# Redesigning a minibinder for C22F3.15

The target is the uncharacterized protein C22F3.15 from *Schizosaccharomyces pombe*.

Target sequence: MYNTYAIIVHVSKLRNSHLFANASAIPNLQAVIRKKLLDSMKSRQKDVASTLKVFLSEIEYANKSSKPVTTDLDVLRVLKKNIKKRKQAIEQFRKAERLDLAEKEESQIQTLRQFLPEHASNI

Starting binder sequence: SNNGLSLKDAVLISFIVAKLNAMADGEITVPRKKLKRLRRRLRKVRTKSKENKEKIDMILDTISEILK

Co-folded model of the target and the binder:
Amino acid sequence: MYNTYAIIVHVSKLRNSHLFANASAIPNLQAVIRKKLLDSMKSRQKDVASTLKVFLSEIEYANKSSKPVTTDLDVLRVLKKNIKKRKQAIEQFRKAERLDLAEKEESQIQTLRQFLPEHASNI
Amino acid sequence: SNNGLSLKDAVLISFIVAKLNAMADGEITVPRKKLKRLRRRLRKVRTKSKENKEKIDMILDTISEILK
């Protein structure tokens, strides 16, 4: 069991420090994804860029709904759900013997996995 | 680069800060064992940026105070 007072006090100190109060601090997860999108466009990685554009569009759409995506944990939730849906599509494409489409989805999943902390932490 | 951090390290730092904020807002509970693991992983991050080093050190100090 954590001391709730210690959590509030010390996280507030972190939030209020000049190192984190500046909007140009360590970028949030959505900003990290946008940076990868821009880099992939500069390096002409069209498939990577397309995958990231579609995902960021999903975030923007969700932000206009009654359930906005405002935190990094929200972004991670949407990311995991997107990957799960793509895994389900792979099963359907394989059953339909569309192995070309299944392989495309697998490549897109590998692009998106870069932003999951489990995979970053396991490396 | 992501402010002088690898993609992997930027993702880890963003995740840890998000967890800490959610804990302070009363939205989640993070087991002590998991928070210790995240601290250990963050201690391994290297950066040439003085600003990023100071930010990482502040996050590490915050986690250590919570774990006391």

All structures and outcomes here are computed predictions, plausible but untested by experiment.

## Trial 1: N2S, L7P and K55F

Together, N2S, L7P and K55F are predicted to impair binding severely. In the starting design, binder L7 rests against target Q114 and F115, and binder K55 against target L19, F20, A25 and I26. The variant cannot be placed reliably. Proline may disturb the first helix, but its effect is not isolated, and the start remains the working design.

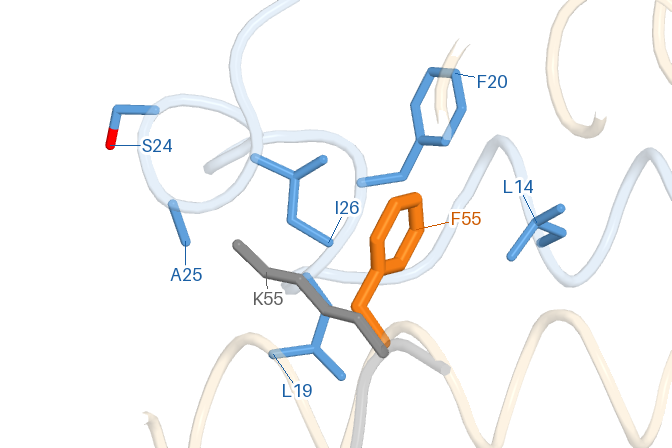
K55F near target L19, F20 and I26, with the old side chain in gray, the new one in orange and target residues in blue. Dashes in these pictures mark polar contacts in a single prediction; some don't hold up in repeat predictions, and the text doesn't count them.

## Trial 2: I13F, M23P and I66Y

Computed binding goes down sharply with I13F, M23P and I66Y, so they are discarded. Originally, binder I13 touches target I26, while binder M23 and I66 share target Y2 and I7. No dependable pose emerges afterward. A helix-breaking proline or crowding by the larger rings could be responsible.

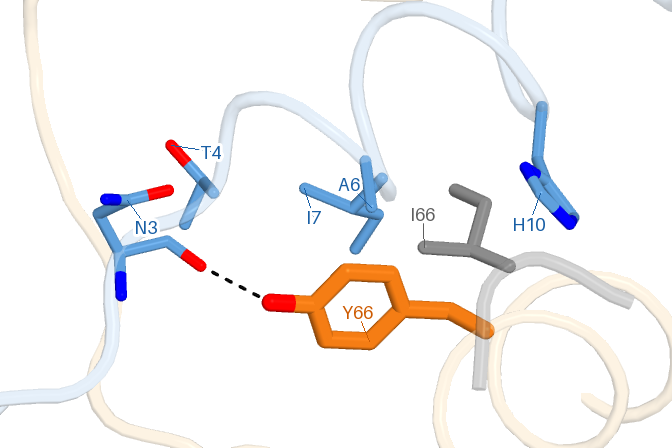
I66Y near target T4, I7 and H10, with the old binder laid onto the new pose.

## Trial 3: K19Q, K55V and T62I

The combination of K19Q, K55V and T62I is expected to hurt badly and is dropped. It alters binder K19 beside target L73, binder K55 on the target's F20 loop, and binder T62 against target H10 and V11. The new arrangement is too uncertain to show which change matters.

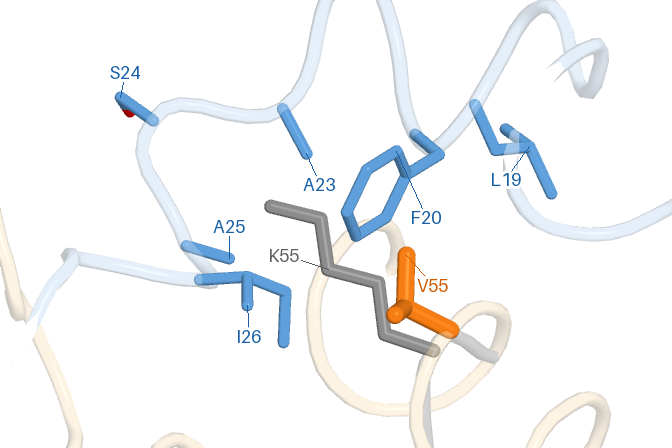
K55V beside target L19, F20, A25 and I26.

## Trial 4: A10W

The predicted effect of A10W is probably negative, so alanine stays. Binder A10 only grazes target V32, whereas tryptophan reaches target I26 and P27. Nearby, binder L7 trades target Q114 for V32, and binder V11 loses target P117. The bulky ring may gain its contacts by displacing its neighbors.

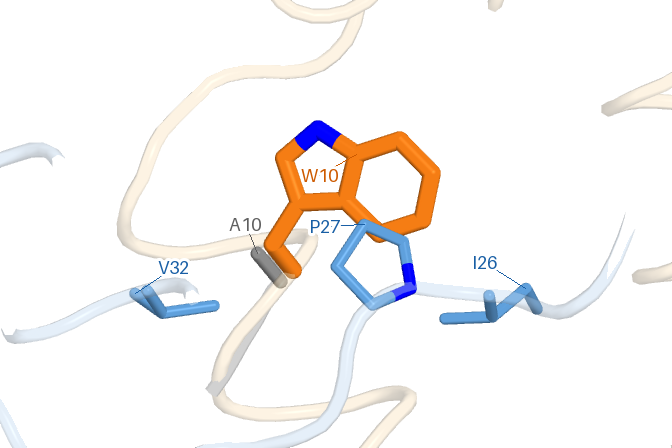
A10W with target I26, P27 and V32.

## Trial 5: F15E

F15E is predicted to impair binding and is not kept. Binder F15 projects from the first helix onto target L73, L76 and P117. The glutamate variant has no trustworthy pose, plausibly because burying a charge in this nonpolar patch is costly.

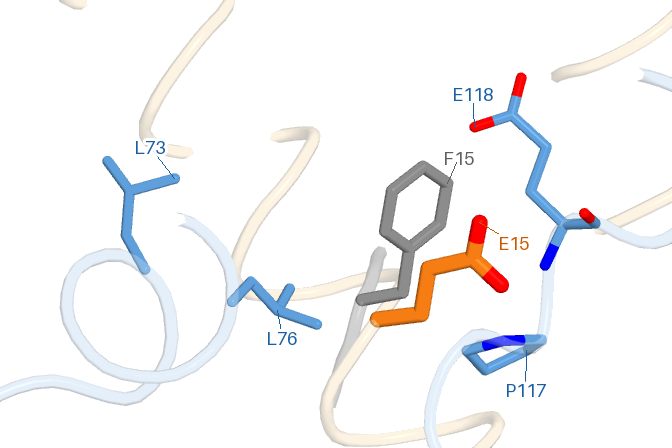
F15E among target L73, L76, P117 and E118.

## Trial 6: E65A

With E65A, computed binding is essentially unchanged, and the working design keeps glutamate. Either side chain at this third-helix position leans on target H10, suggesting that the contact does not depend on a negative charge.

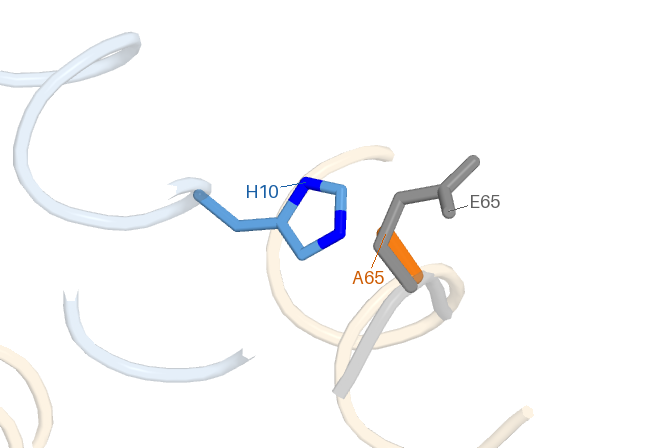
E65A next to target H10.

## Trial 7: I13V, S14A and N21Y

I13V, S14A and N21Y are together predicted to improve binding, and all three enter the working design. Binder V13 loses steady contact with target I26. Binder A14 gives up serine's hydrogen bond to the target P27 backbone and sits against target N28.

Binder Y21 keeps a backbone hydrogen bond to target R15 and lies against both R15 and target V11. That broader packing may outweigh the loss of asparagine's side-chain hydrogen bond, though this trial alone cannot assign credit.

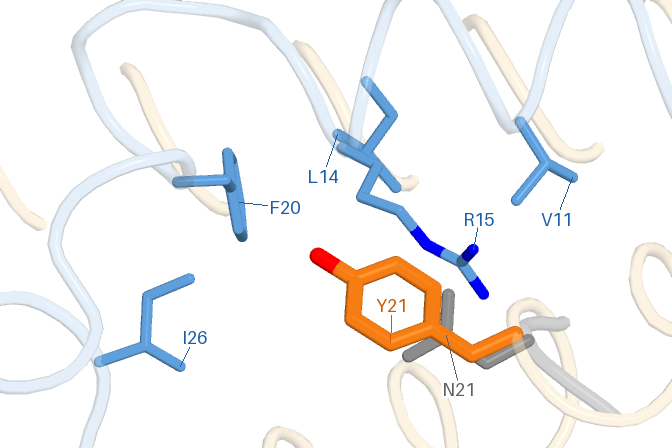
N21Y near target V11, L14 and R15.

## Trial 8: A10L

The predicted effect of A10L is about neutral, and it is not carried forward. Leucine swaps a glancing contact with target V32 for one with target P27. As with tryptophan, extra bulk here seems to offer no advantage.

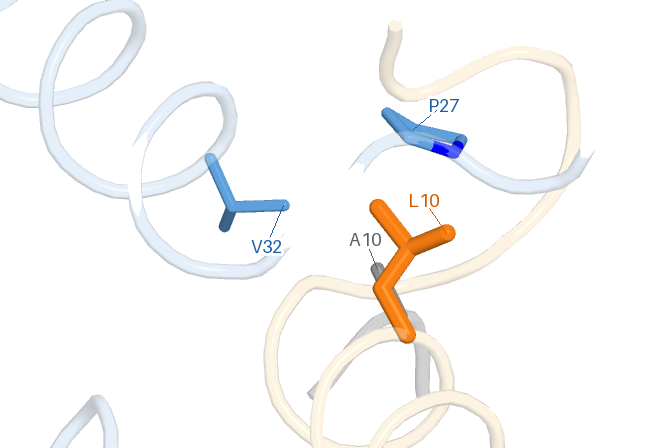
A10L with target P27 and V32.

## Trial 9: A14N

A14N is expected to hurt, so alanine remains. Asparagine still touches target N28 and restores a hydrogen bond to the target P27 backbone, but binder A18 and I28 lose target D72 and L73, respectively. The bond may not repay the cost of fitting a larger polar group here.

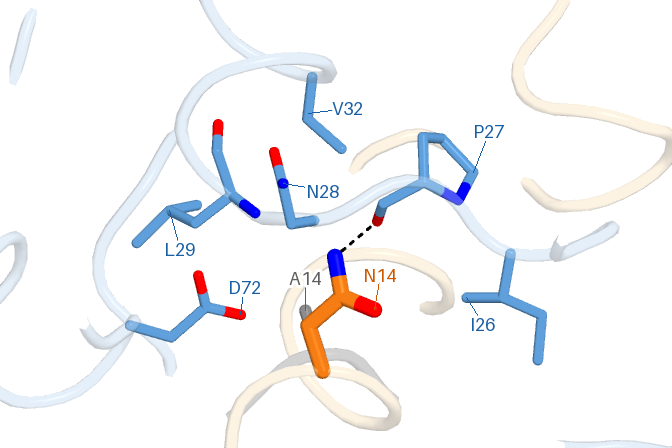
A14N near target P27, N28 and D72.

## Trial 10: N2S, F15L and K55F

For N2S, F15L and K55F, the predicted effect is strongly negative, and none is retained. Binder S2 meets target K35, and binder L15 keeps phenylalanine's partners, target L76, P117 and I123. Binder F55 leaves target L19, F20 and A25 for L14, H18 and I26. Elsewhere, binder P31 loses its backbone hydrogen bond to target Y2, so the damage may extend beyond the substituted sites.

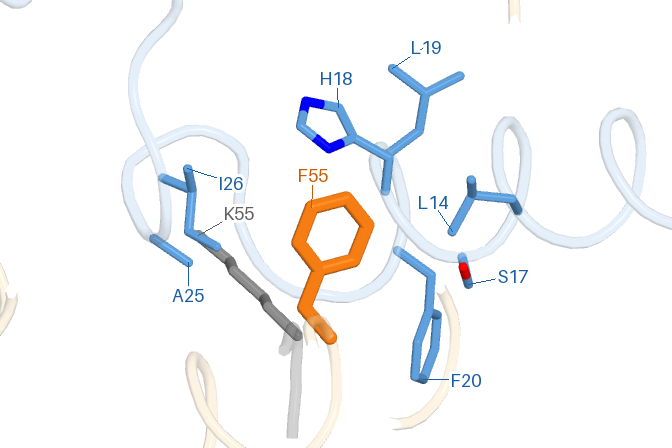
K55F among target L14, H18, L19, F20 and I26.

## Trial 11: K19I, K53R and M58E

Computed binding goes up slightly with K19I, K53R and M58E, which join the working design. Binder I19 settles against target L73 and I123, nonpolar residues that lysine only brushed. In the third helix, binder E58 sheds methionine's packing with target L14 and F20, keeps target L19 and hydrogen-bonds to target S17. Binder position 53 has no consistent target contact before or after. The small gain cannot be traced to one substitution.

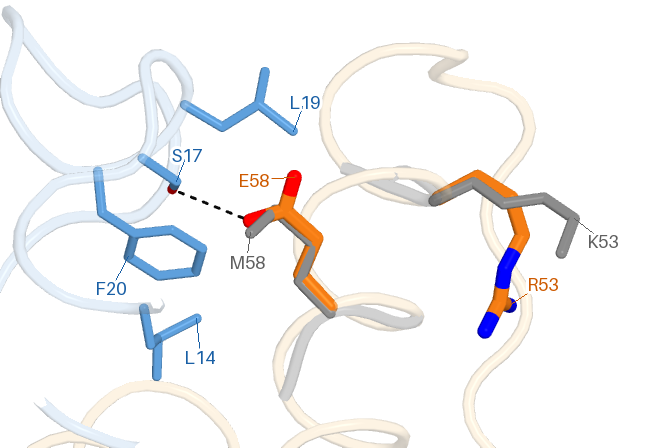
M58E and K53R, shown with target L14, S17, L19 and F20.

## Trial 12: F15L

On its own, F15L is predicted to impair binding, so phenylalanine stays. Its ring now spans target L76, P117, H119 and A120, of which leucine holds only P117. Taken with F15E, this suggests that the site needs a side chain both nonpolar and broad.

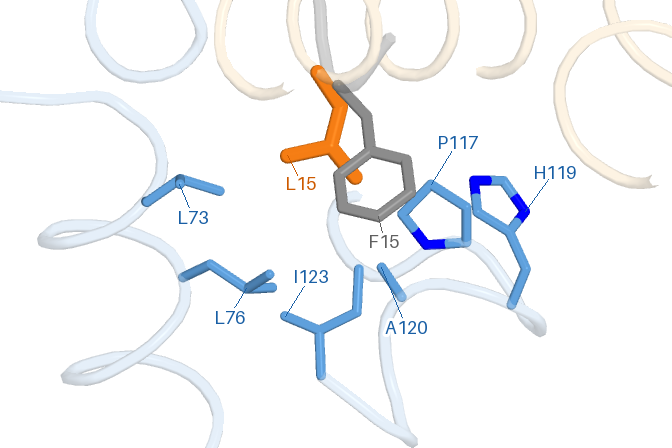
F15L among target L76, P117, H119 and A120.

## Trial 13: Y21N, E51D and K55F

Combining Y21N, E51D and K55F sends computed binding down, and the working design stands. Binder N21 hydrogen-bonds to target R15 but loses target V11, while binder D51 gives up a faint contact with target L19. Binder F55 again abandons target L19 and F20. Lost packing at either 21 or 55 could explain the decline.

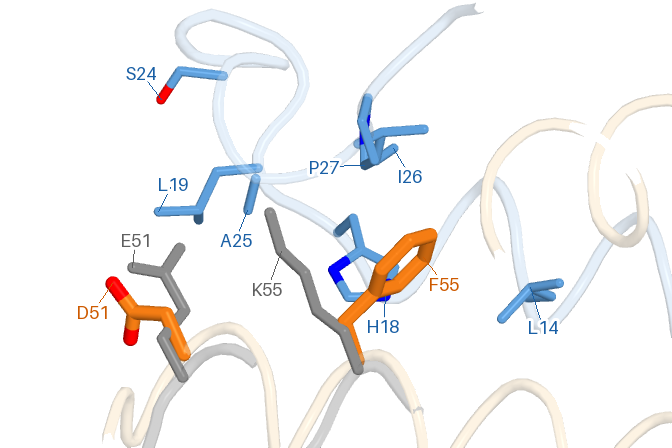
K55F and E51D near target H18, L19, A25 and I26.

## Trial 14: L7H, V30M and K34L

The set L7H, V30M and K34L is expected to hurt, though with some doubt, and is left out. Binder H7 hydrogen-bonds to target Q114 and touches target K36 and F115. Binder M30 preserves the backbone bond to target Y2 and adds target N122, which binder L34 leaves for target H119. Losses elsewhere, including binder I19's contact with target I123, may offset these additions.

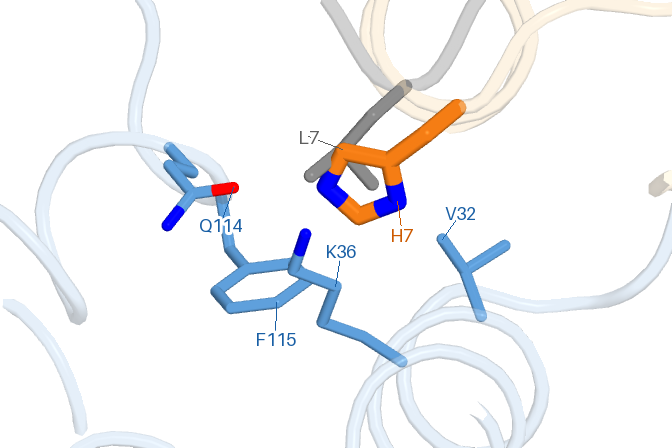
L7H beside target K36, Q114 and F115.

## Trial 15: Y21N

The single reversion Y21N has a negative predicted effect, so tyrosine is retained. Asparagine hydrogen-bonds to target R15 through both backbone and side chain, yet no longer reaches target V11. This isolates a benefit from binder Y21 and suggests that ring packing is worth more here than hydrogen bonding.

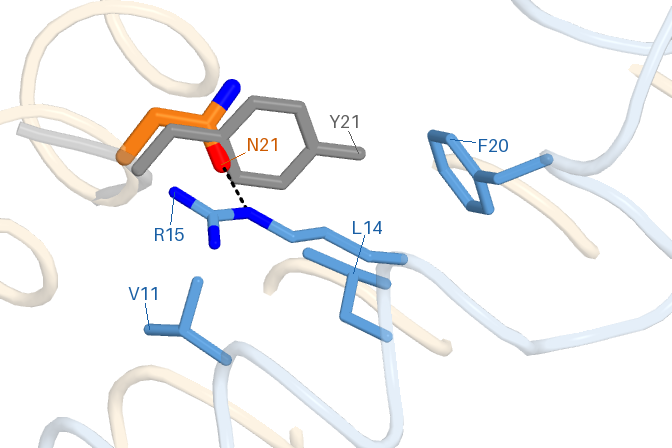
Y21N with target V11, L14, R15 and F20.

## Trial 16: R41E

R41E is expected to help and enters the working design. Binder R41, in the second helix, forms a salt bridge with target E118 and a hydrogen bond with target H119. Glutamate simply rests against H119, while binder K8 takes over the salt bridge. Lysine may be the better-placed partner for E118, although the contacts do not establish why the exchange pays.

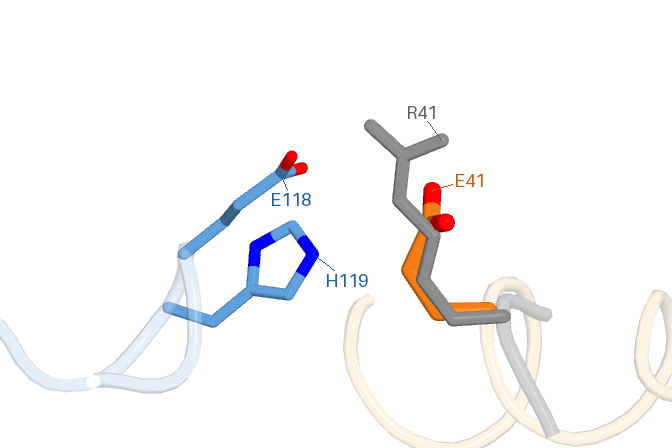
R41E beside target E118 and H119.

## The final design

The best design carries I13V, S14A, K19I, N21Y, R41E, K53R and M58E. Its predicted binding is far better than that of the start, and its modelled interface is moderately confident.

Final binder sequence: SNNGLSLKDAVLVAFIVAILYAMADGEITVPRKKLKRLRRELRKVRTKSKENREKIDEILDTISEILK

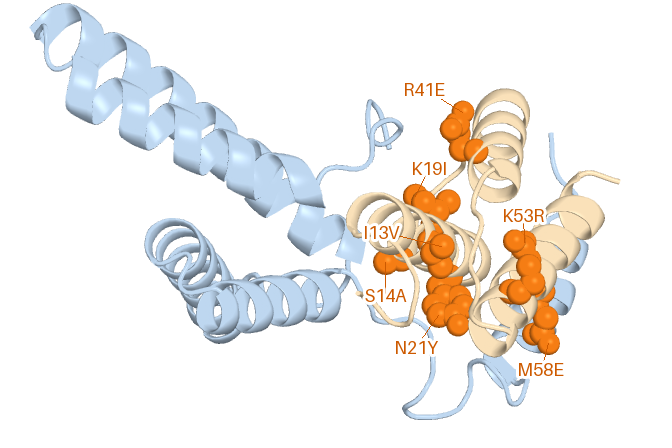
The whole final complex, with the target in pale blue, the binder in pale orange and side chains that differ from the start as orange spheres.

## What this target wants from a binder

The predictions most clearly favor two aromatic residues on the binder's first helix: F15 against target L76 and P117, and Y21 across target V11 and R15. They also favor glutamate over arginine at binder position 41, with binder K8 pairing with target E118. Small alanine is preferred to asparagine at binder position 14. Support for nonpolar I19 and hydrogen-bonding E58 in the binder is weaker, since they arrive in the same modest step.

The modelled interface also retains binder K55 along the target's F20 loop, binder D25's salt bridge with target R15, and backbone hydrogen bonds from binder residues 30 to 32 to target Y2. Every variant replacing K55 fares worse, though always alongside other substitutions.

In the binder, the predictions argue against glutamate or leucine at 15, asparagine at 14 or 21, and probably tryptophan at 10. Prolines in the first helix are suspect but never tested alone. Overall, the predictions favor preserving broad packing over adding a hydrogen bond at its expense.